# Nanobody replacements against a bacterial LysR-type helix-turn-helix domain

The target is a bacterial protein containing a LysR-type helix-turn-helix domain, and the sequence shown may be only one domain of it. The site is mostly helical, joining the N-terminal region to a long helix near the C-terminus. The binder is a 120-residue nanobody.

Target sequence: MEFRQLGYFVAVAEERHFGRAARRLYVTGPSLSQQIQALERDLHVTLFERSPRSVVLTPAGEVLLQHAHVLLARAERARDEVRSVGPL

Starting nanobody: DVQLVESGGGLVQPGGSLRLSCAASGDVFRIFIMGWYRQAPGKQRELVATIARFGLTEYADSVKGRFTISRDNAKNTVYLQMNSLRPEDTAVYYCNAYAYGAGLRVIRYWGQGTLVTVSS

This is the structural model for those sequences.
Amino acid sequence: MEFRQLGYFVAVAEERHFGRAARRLYVTGPSLSQQIQALERDLHVTLFERSPRSVVLTPAGEVLLQHAHVLLARAERARDEVRSVGPL
Amino acid sequence: DVQLVESGGGLVQPGGSLRLSCAASGDVFRIFIMGWYRQAPGKQRELVATIARFGLTEYADSVKGRFTISRDNAKNTVYLQMNSLRPEDTAVYYCNAYAYGAGLRVIRYWGQGTLVTVSS
């Protein structure tokens, strides 16, 4: 599981639409779909249900979204802390 | 853009209580975590508590059992209930928010800070 995949997952979860998420992420729709499928294979779960109206989180997707928010915030905090040390 | 405004700081005796508030405004739907940091004189800013969009909380070990973070989604406001205050809790307390930006960006926003002084 890669941090980039978590970012892609969050974008799809928030936009509820692969095309809008791909535009927000500056990637192609097929590339985004492949990354979500790779994440689902890695976790051995389905993260999204596709309905006639929208893309909806599965129960596993809801769990991942809560963790993804925390992990992405913690990564940004770590980056800020590293940047504040200064050059060697 | 996001603005954060803290209130509720002040002077309190050891063992006392205070409640801090932080109201968020602007692009608030992009916020996914809010929380509190503090900075004592001569020290680095440190995490106190966070609360995620779905209610998941994290606390620094030094405040567990004494401080409680909560949120009111209708008001886009987070609260820090500080009980059993100690002199070492004296600091400027900063509200912080994490928001999603374009692409894979995560953006941090800070409030102005509110002073909490715990002394006899």

Numbering is sequential along each chain. All structures and effects come from comparing computationally predicted complexes, and none is measured. Each mutant is built on, and compared with, the best design so far, called the working design.

## G101D/A102Y

In the binder's CDR3, Gly101 grazes target Arg24, and Ala102 grazes Arg24 and Tyr26. Predicted affinity is lower with both replaced. Tyr102 packs against and hydrogen-bonds to Tyr26, but Asp101 finds no steady partner, and binder Gly103 loses its backbone hydrogen bond to Arg24. The larger side chains may reshape the loop, so the starting sequence remains the working design.

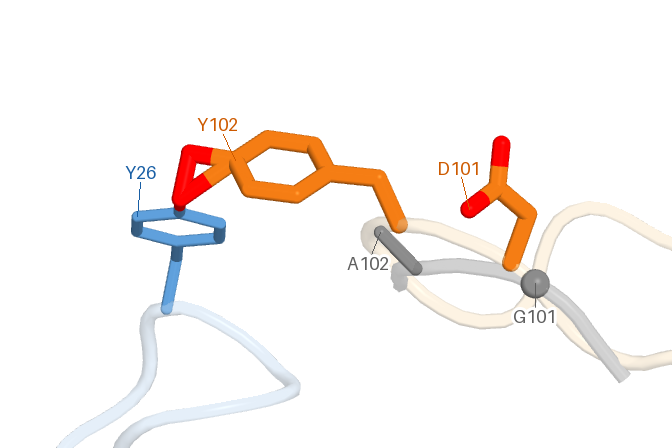
G101D/A102Y beside target Tyr26, with old side chains gray, new ones orange and target residues blue. These views use one predicted model apiece and draw its polar contacts as dashes; some don't hold up in repeat predictions, and the text doesn't count them.

## V106L/R108F

Binder Val106 and Arg108, both in CDR3, rest on target Glu76. Arg108 also touches Arg77 and forms a salt bridge with Asp80. The double replacement is predicted to be severely damaging, and no reliable complex emerges. Phenylalanine cannot neutralize this acidic patch, which may contribute, although Leu106 could share the blame.

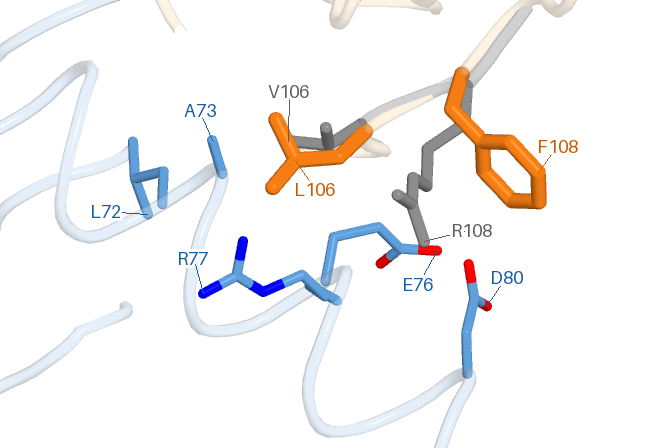
V106L/R108F overlaid on the working design's pose, near target Glu76, Arg77 and Asp80.

## F54L/Y98T

Phe54 in the binder's CDR2 covers target Leu65, Gln66 and His69, while Tyr98 in CDR3 lies against Ala73. This mutant is far less likely to bind, by the model, which cannot place it with confidence. Removing two broad rings probably leaves too little surface against the long helix.

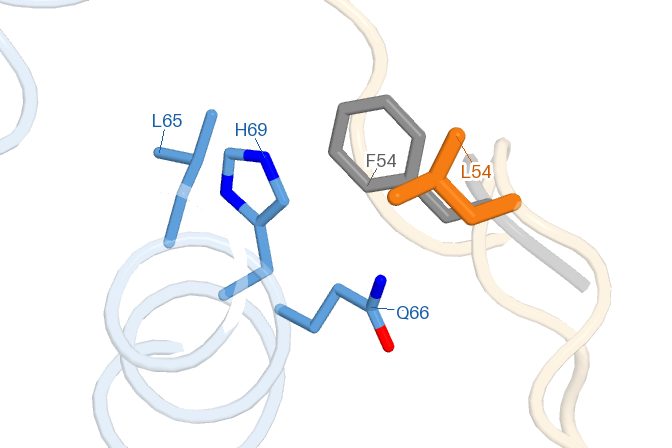
F54L overlaid on the working design's pose, with target Leu65, Gln66 and His69.

## F54I/Y98H

The same binder rings, over target His69 and Ala73, become isoleucine and histidine. Predicted affinity is much lower, with no dependable binding geometry. Histidine keeps a ring at position 98, but a smaller, more polar one. Neither mutant reveals which of the two positions matters more.

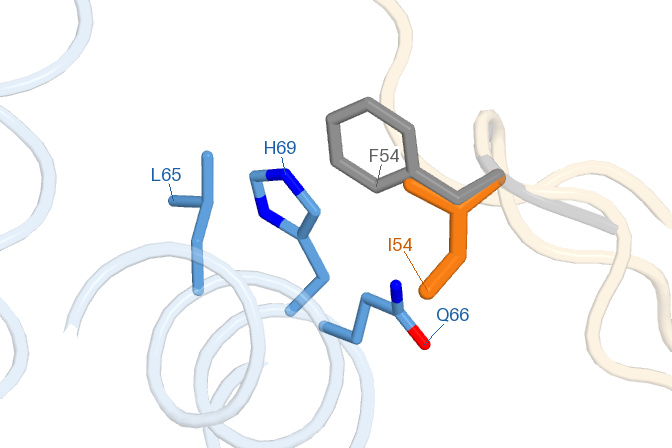
F54I overlaid on the working design's pose, beside target Leu65, Gln66 and His69.

## F32Y/G101E

Phe32 in the binder's CDR1 sits against target His69 and Ala73, and Gly101 skims Arg24. The pair is predicted to be highly damaging, leaving the complex undefined. The added hydroxyl may be hard to bury, or the loop may need the flexibility of Gly101, whose two acidic replacements both appear in poorer mutants.

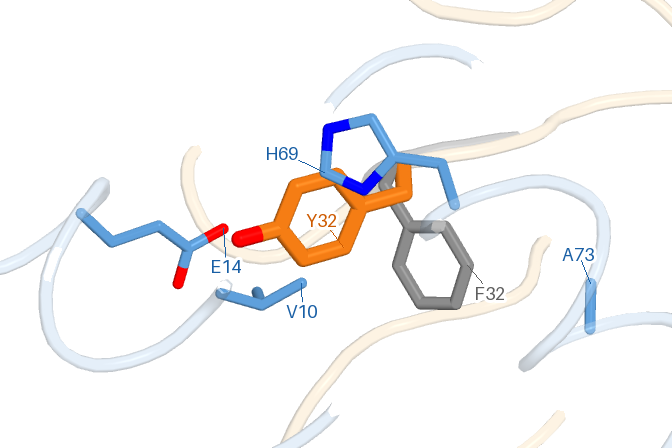
F32Y overlaid on the working design's pose, among target Val10, Glu14, His69 and Ala73.

## Y98N/L104G

Binder Tyr98 contacts target Ala73, and Leu104 in CDR3 nestles among target Arg4, Gly7, Tyr8 and Leu25. By the model, binding becomes far less likely, and no convincing arrangement is found. Glycine presumably leaves the leucine's niche empty, while asparagine removes a ring from the long helix.

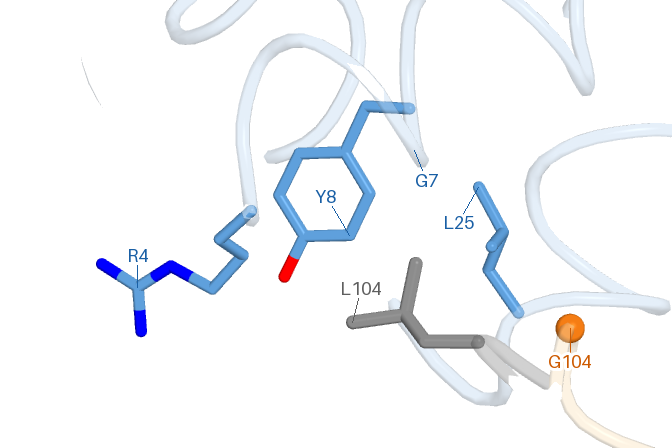
L104G overlaid on the working design's pose, with target Arg4, Gly7, Tyr8 and Leu25.

## F32H/E58W

Binder Phe32 lies on target His69 and Ala73, while Glu58 in CDR2 only just reaches Arg77. Predicted affinity falls sharply, and the nanobody's position becomes uncertain. Histidine may be too polar for the Phe32 site, and tryptophan removes a negative charge near an arginine. The working design is still the starting sequence.

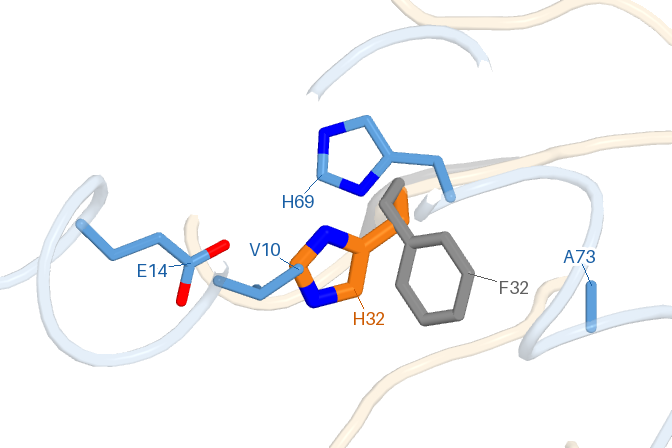
F32H overlaid on the working design's pose, near target Val10, Glu14, His69 and Ala73.

## A52L/A102D

Ala52 in the binder's CDR2 has no steady contact, and Ala102 lightly touches target Arg24 and Tyr26. Together the replacements are predicted to be advantageous, and both enter the working design. Leu52 reaches target Val70, while Asp102 packs against and hydrogen-bonds to Tyr26. Binder Arg30 also settles against Arg24 despite their like charges. Added hydrophobic contact and an acid near these arginines could each help. A Tyr26 hydrogen bond alone seems insufficient, since Tyr102 also makes one.

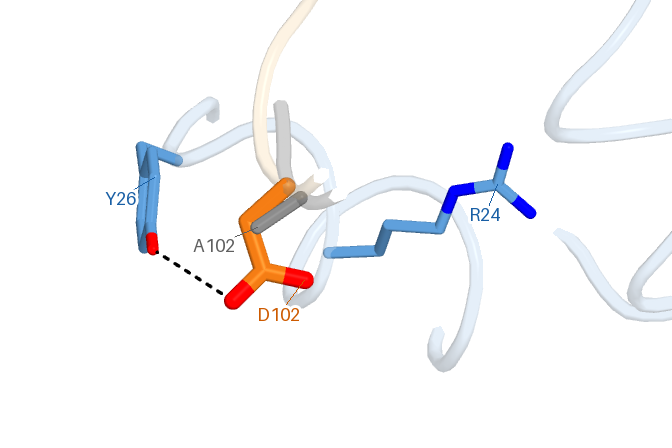
A102D with target Arg24 and Tyr26.

## L52I/Y100N

Binder Leu52 touches target Val70. Tyr100 in CDR3 packs among target Val10, Glu14, His69 and Leu72 and hydrogen-bonds to His69. The mutant has lower predicted affinity and is set aside. Ile52 keeps the Val70 contact, whereas Asn100 offers only a hydrogen bond to Glu14. The missing ring is the likelier cause, since it bridges two target helices.

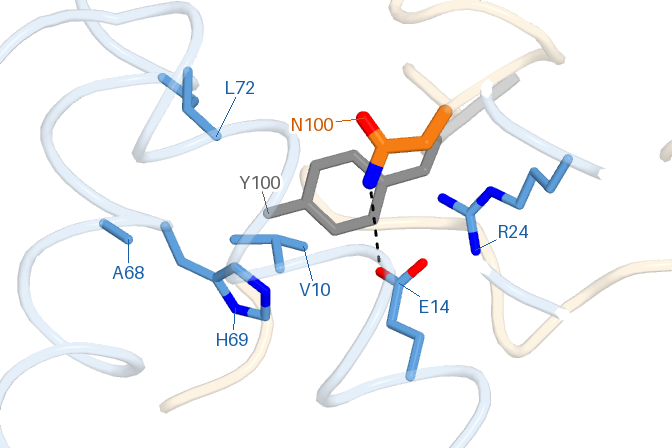
Y100N among target Val10, Glu14, Arg24, His69 and Leu72.

## I33Y

In the working design, Ile33 of CDR1 only brushes target His69, Val70 and Ala73. Tyrosine makes binding more likely, by the model, and is carried forward. Tyr33 packs against Ala73, and the binder's Phe32, Leu52 and Arg45 gain contacts with target Leu72, His69 and Pro87, respectively. Alanine's small side chain probably leaves room on the helix that a ring fills well.

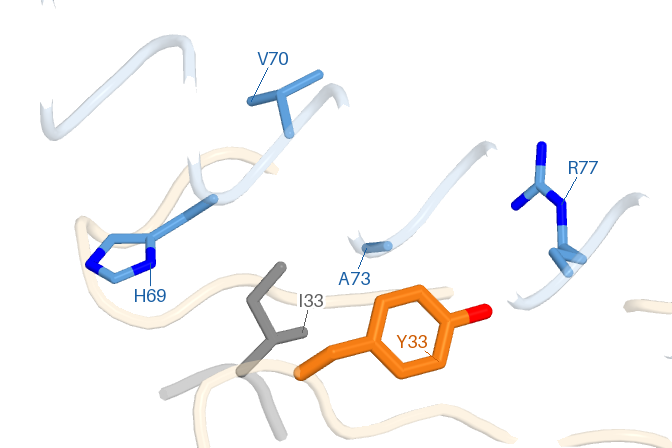
I33Y beside target His69, Val70, Ala73 and Arg77.

## T50I/V106P

Thr50 in the binder's CDR2 grazes target Arg77, and Val106 rests on Glu76. These replacements are predicted to be strongly damaging and are not kept. Ile50 remains marginal, Pro106 nearly loses Glu76, and binder Tyr98 comes away from target Ala73 and Arg77. Proline restricts the backbone and lacks an amide hydrogen, so it may distort CDR3.

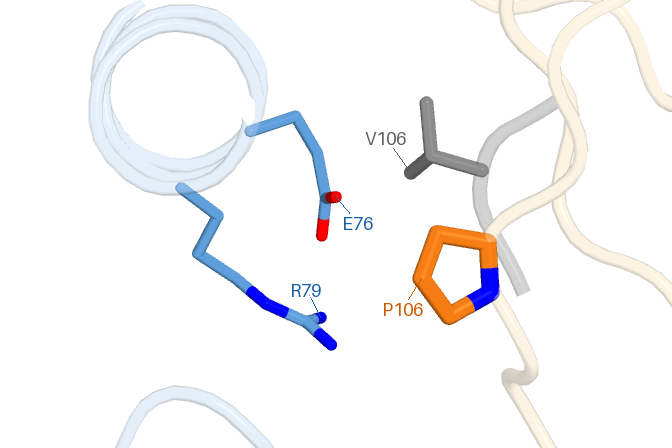
V106P with target Glu76 and Arg79.

## Y33I/D102Q

Binder Tyr33 and Asp102 lie against target Ala73 and Tyr26, respectively. Predicted affinity is much lower for this mutant, which is dropped. Ile33 makes only glancing contact, and binder Phe32 and Leu52 lose Ala73 and His69. Gln102 packs against and hydrogen-bonds to Tyr26 but carries no charge. Undoing I33Y probably explains part of the decline, and losing the acid may add to it.

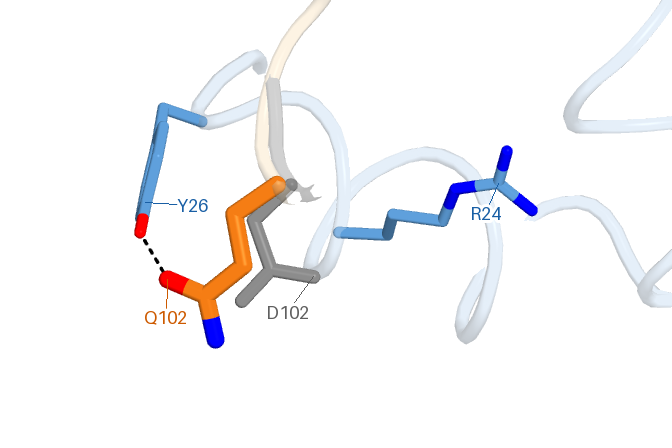
D102Q beside target Arg24 and Tyr26.

## F29S/V106I

Phe29 in the binder's CDR1 has no steady target contact, while Val106 touches target Glu76. Predicted affinity is higher, and this mutant becomes the working design. Ile106 reaches Leu72 as well as Glu76, and binder Arg108 packs against Glu76. The extra carbon plausibly improves the fit while preserving valine's branching near the backbone. Ser29 makes no steady contact, though an indirect effect remains possible.

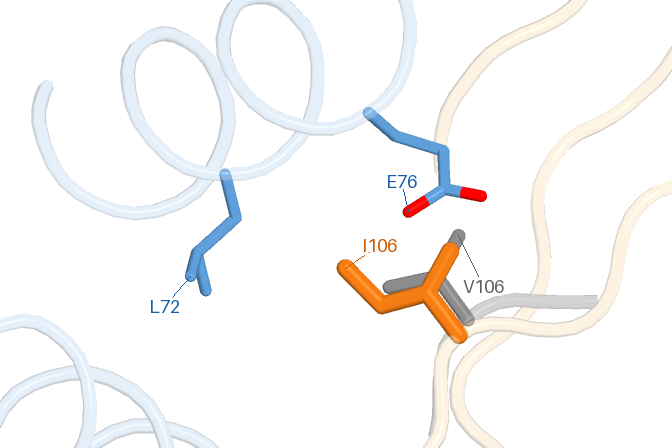
V106I with target Leu72 and Glu76.

## R53M/G103T

Arg53 in the binder's CDR2 forms a salt bridge with target Glu14 and leans on His69, while Gly103 hydrogen-bonds to the Arg24 backbone. The mutant is less likely to bind, by the model, and is discarded. Met53 loses both contacts, and Thr103 merely grazes target Leu25. Binder Gly101 picks up a hydrogen bond to Arg24, but Asp102 no longer packs on Tyr26. The lost charge pair and a shifted loop may both contribute.

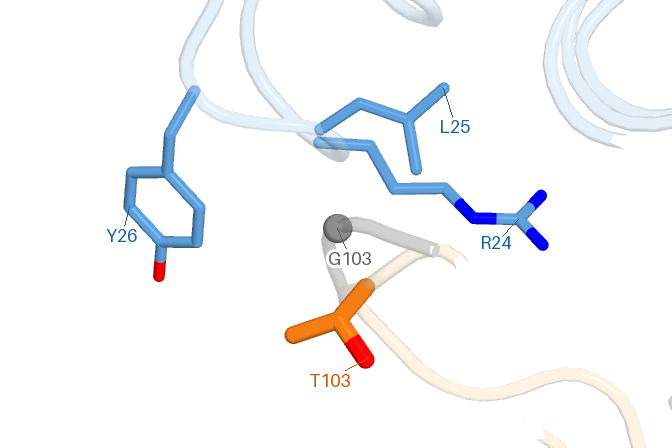
G103T near target Arg24, Leu25 and Tyr26.

## G103H/R108L

Binder Gly103 pairs with the backbone of target Arg24. Arg108 now forms salt bridges with both Glu76 and Asp80, close to the like-charged Arg83. The combination is predicted to be damaging and is not retained. His103 preserves the backbone bond and adds contact with Tyr26, whereas Leu108 scarcely reaches Asp80. This points to the lost salt bridges, consistent with the earlier mutant carrying R108F.

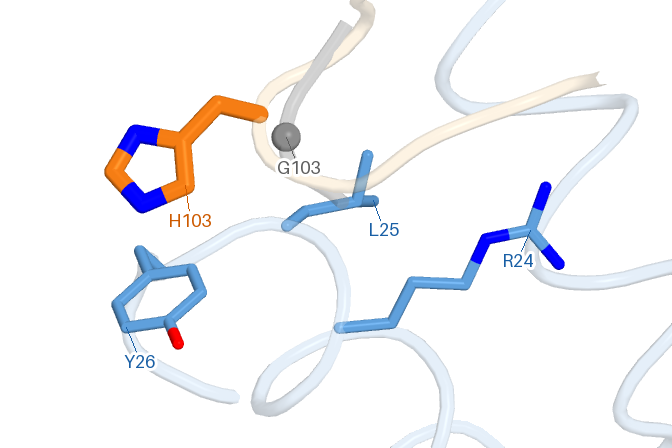
G103H near target Arg24, Leu25 and Tyr26.

## F32V

Binder Phe32 now spans target His69, Leu72 and Ala73. With valine, predicted affinity is lower, so phenylalanine stays. Val32 misses Leu72, and binder Leu52, Tyr98 and Arg108 lose packing against the same helix. Given the mutants containing Tyr32 and His32, this site appears to favor a side chain that is both large and nonpolar.

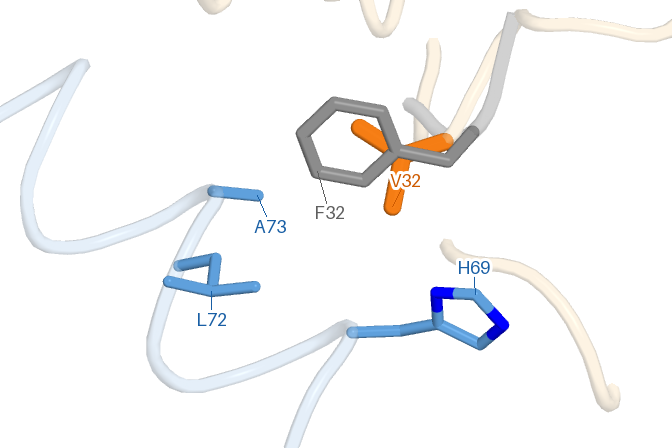
F32V with target His69, Leu72 and Ala73.

## Y100H/L104V

Binder Tyr100 bridges target Val10, Glu14, His69 and Leu72, and Leu104 contacts Arg4, Gly7, Tyr8 and Leu25. Shrinking both is predicted to be very damaging, and the working design stands. His100 retains only Val10, Val104 retains only Gly7 and Tyr8, and binder Arg108 loses its salt bridge to Glu76. Both new side chains seem too short for their sites.

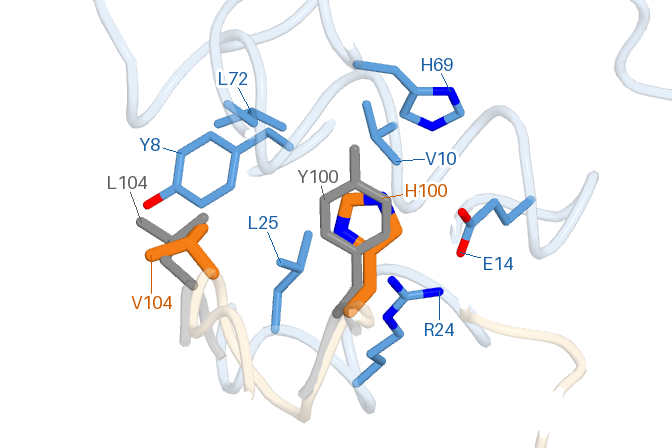
Y100H/L104V among target Tyr8, Val10, Glu14, Leu25, His69 and Leu72.

## Y33V/Y100W

Binder Tyr33 covers target Ala73, and Tyr100 hydrogen-bonds to His69 from between the helices. The model makes this mutant far less likely to bind. Val33 still touches Ala73, but Trp100 keeps only Val10 and Leu72, without the hydrogen bond. Binder Phe32, Tyr98 and Arg108 also lose packing. Position 100 apparently needs tyrosine's shape and hydroxyl more than bulk, although the smaller residue at position 33 may also be costly.

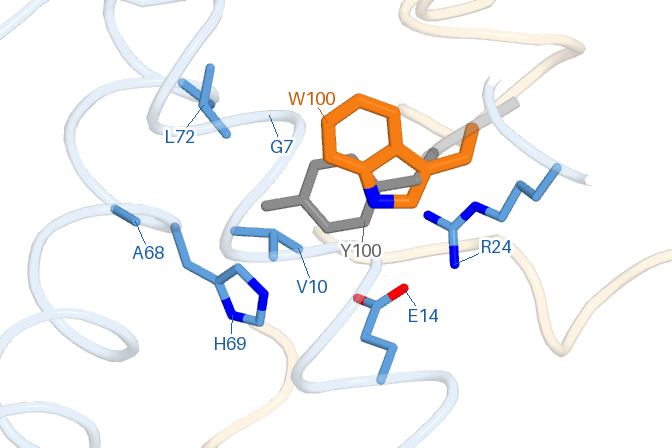
Y100W among target Val10, Glu14, His69 and Leu72.

## What the target favors

The best design carries F29S/I33Y/A52L/A102D/V106I. Its interface is modelled with confidence, and its predicted affinity is much higher than that of the starting nanobody.

Final nanobody: DVQLVESGGGLVQPGGSLRLSCAASGDVSRIFYMGWYRQAPGKQRELVATILRFGLTEYADSVKGRFTISRDNAKNTVYLQMNSLRPEDTAVYYCNAYAYGDGLRIIRYWGQGTLVTVSS

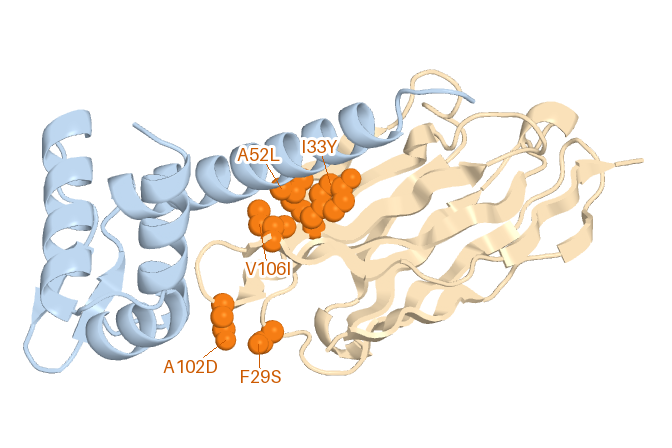
The final complex, with the target pale blue, the binder pale orange and side chains that differ from the start as orange spheres.

The predictions favor broad coverage of the target helix from Gln66 to Ala73, using binder rings at Phe32, Tyr33, Phe54 and Tyr98 and aliphatic side chains at Leu52 and Ile106. Tyr100 links that helix to target Val10 and Glu14, and Leu104 fills the niche by Tyr8 and Leu25. Only positions 32 and 33 are tested singly, so the other preferences rest on paired replacements.

Around this core, the modelled interface matches charges. Binder Arg53 meets target Glu14, Arg108 meets Glu76 and Asp80, and Glu58 meets Arg74 and Arg77. At the CDR3 tip, Asp102 engages target Tyr26 and Gly103 bonds to the Arg24 backbone. The predictions argue against shrinking the core side chains, adding polarity at position 32, exchanging Tyr100 even for another ring, neutralizing Arg53 or Arg108, and placing an acid at 101 or proline at 106.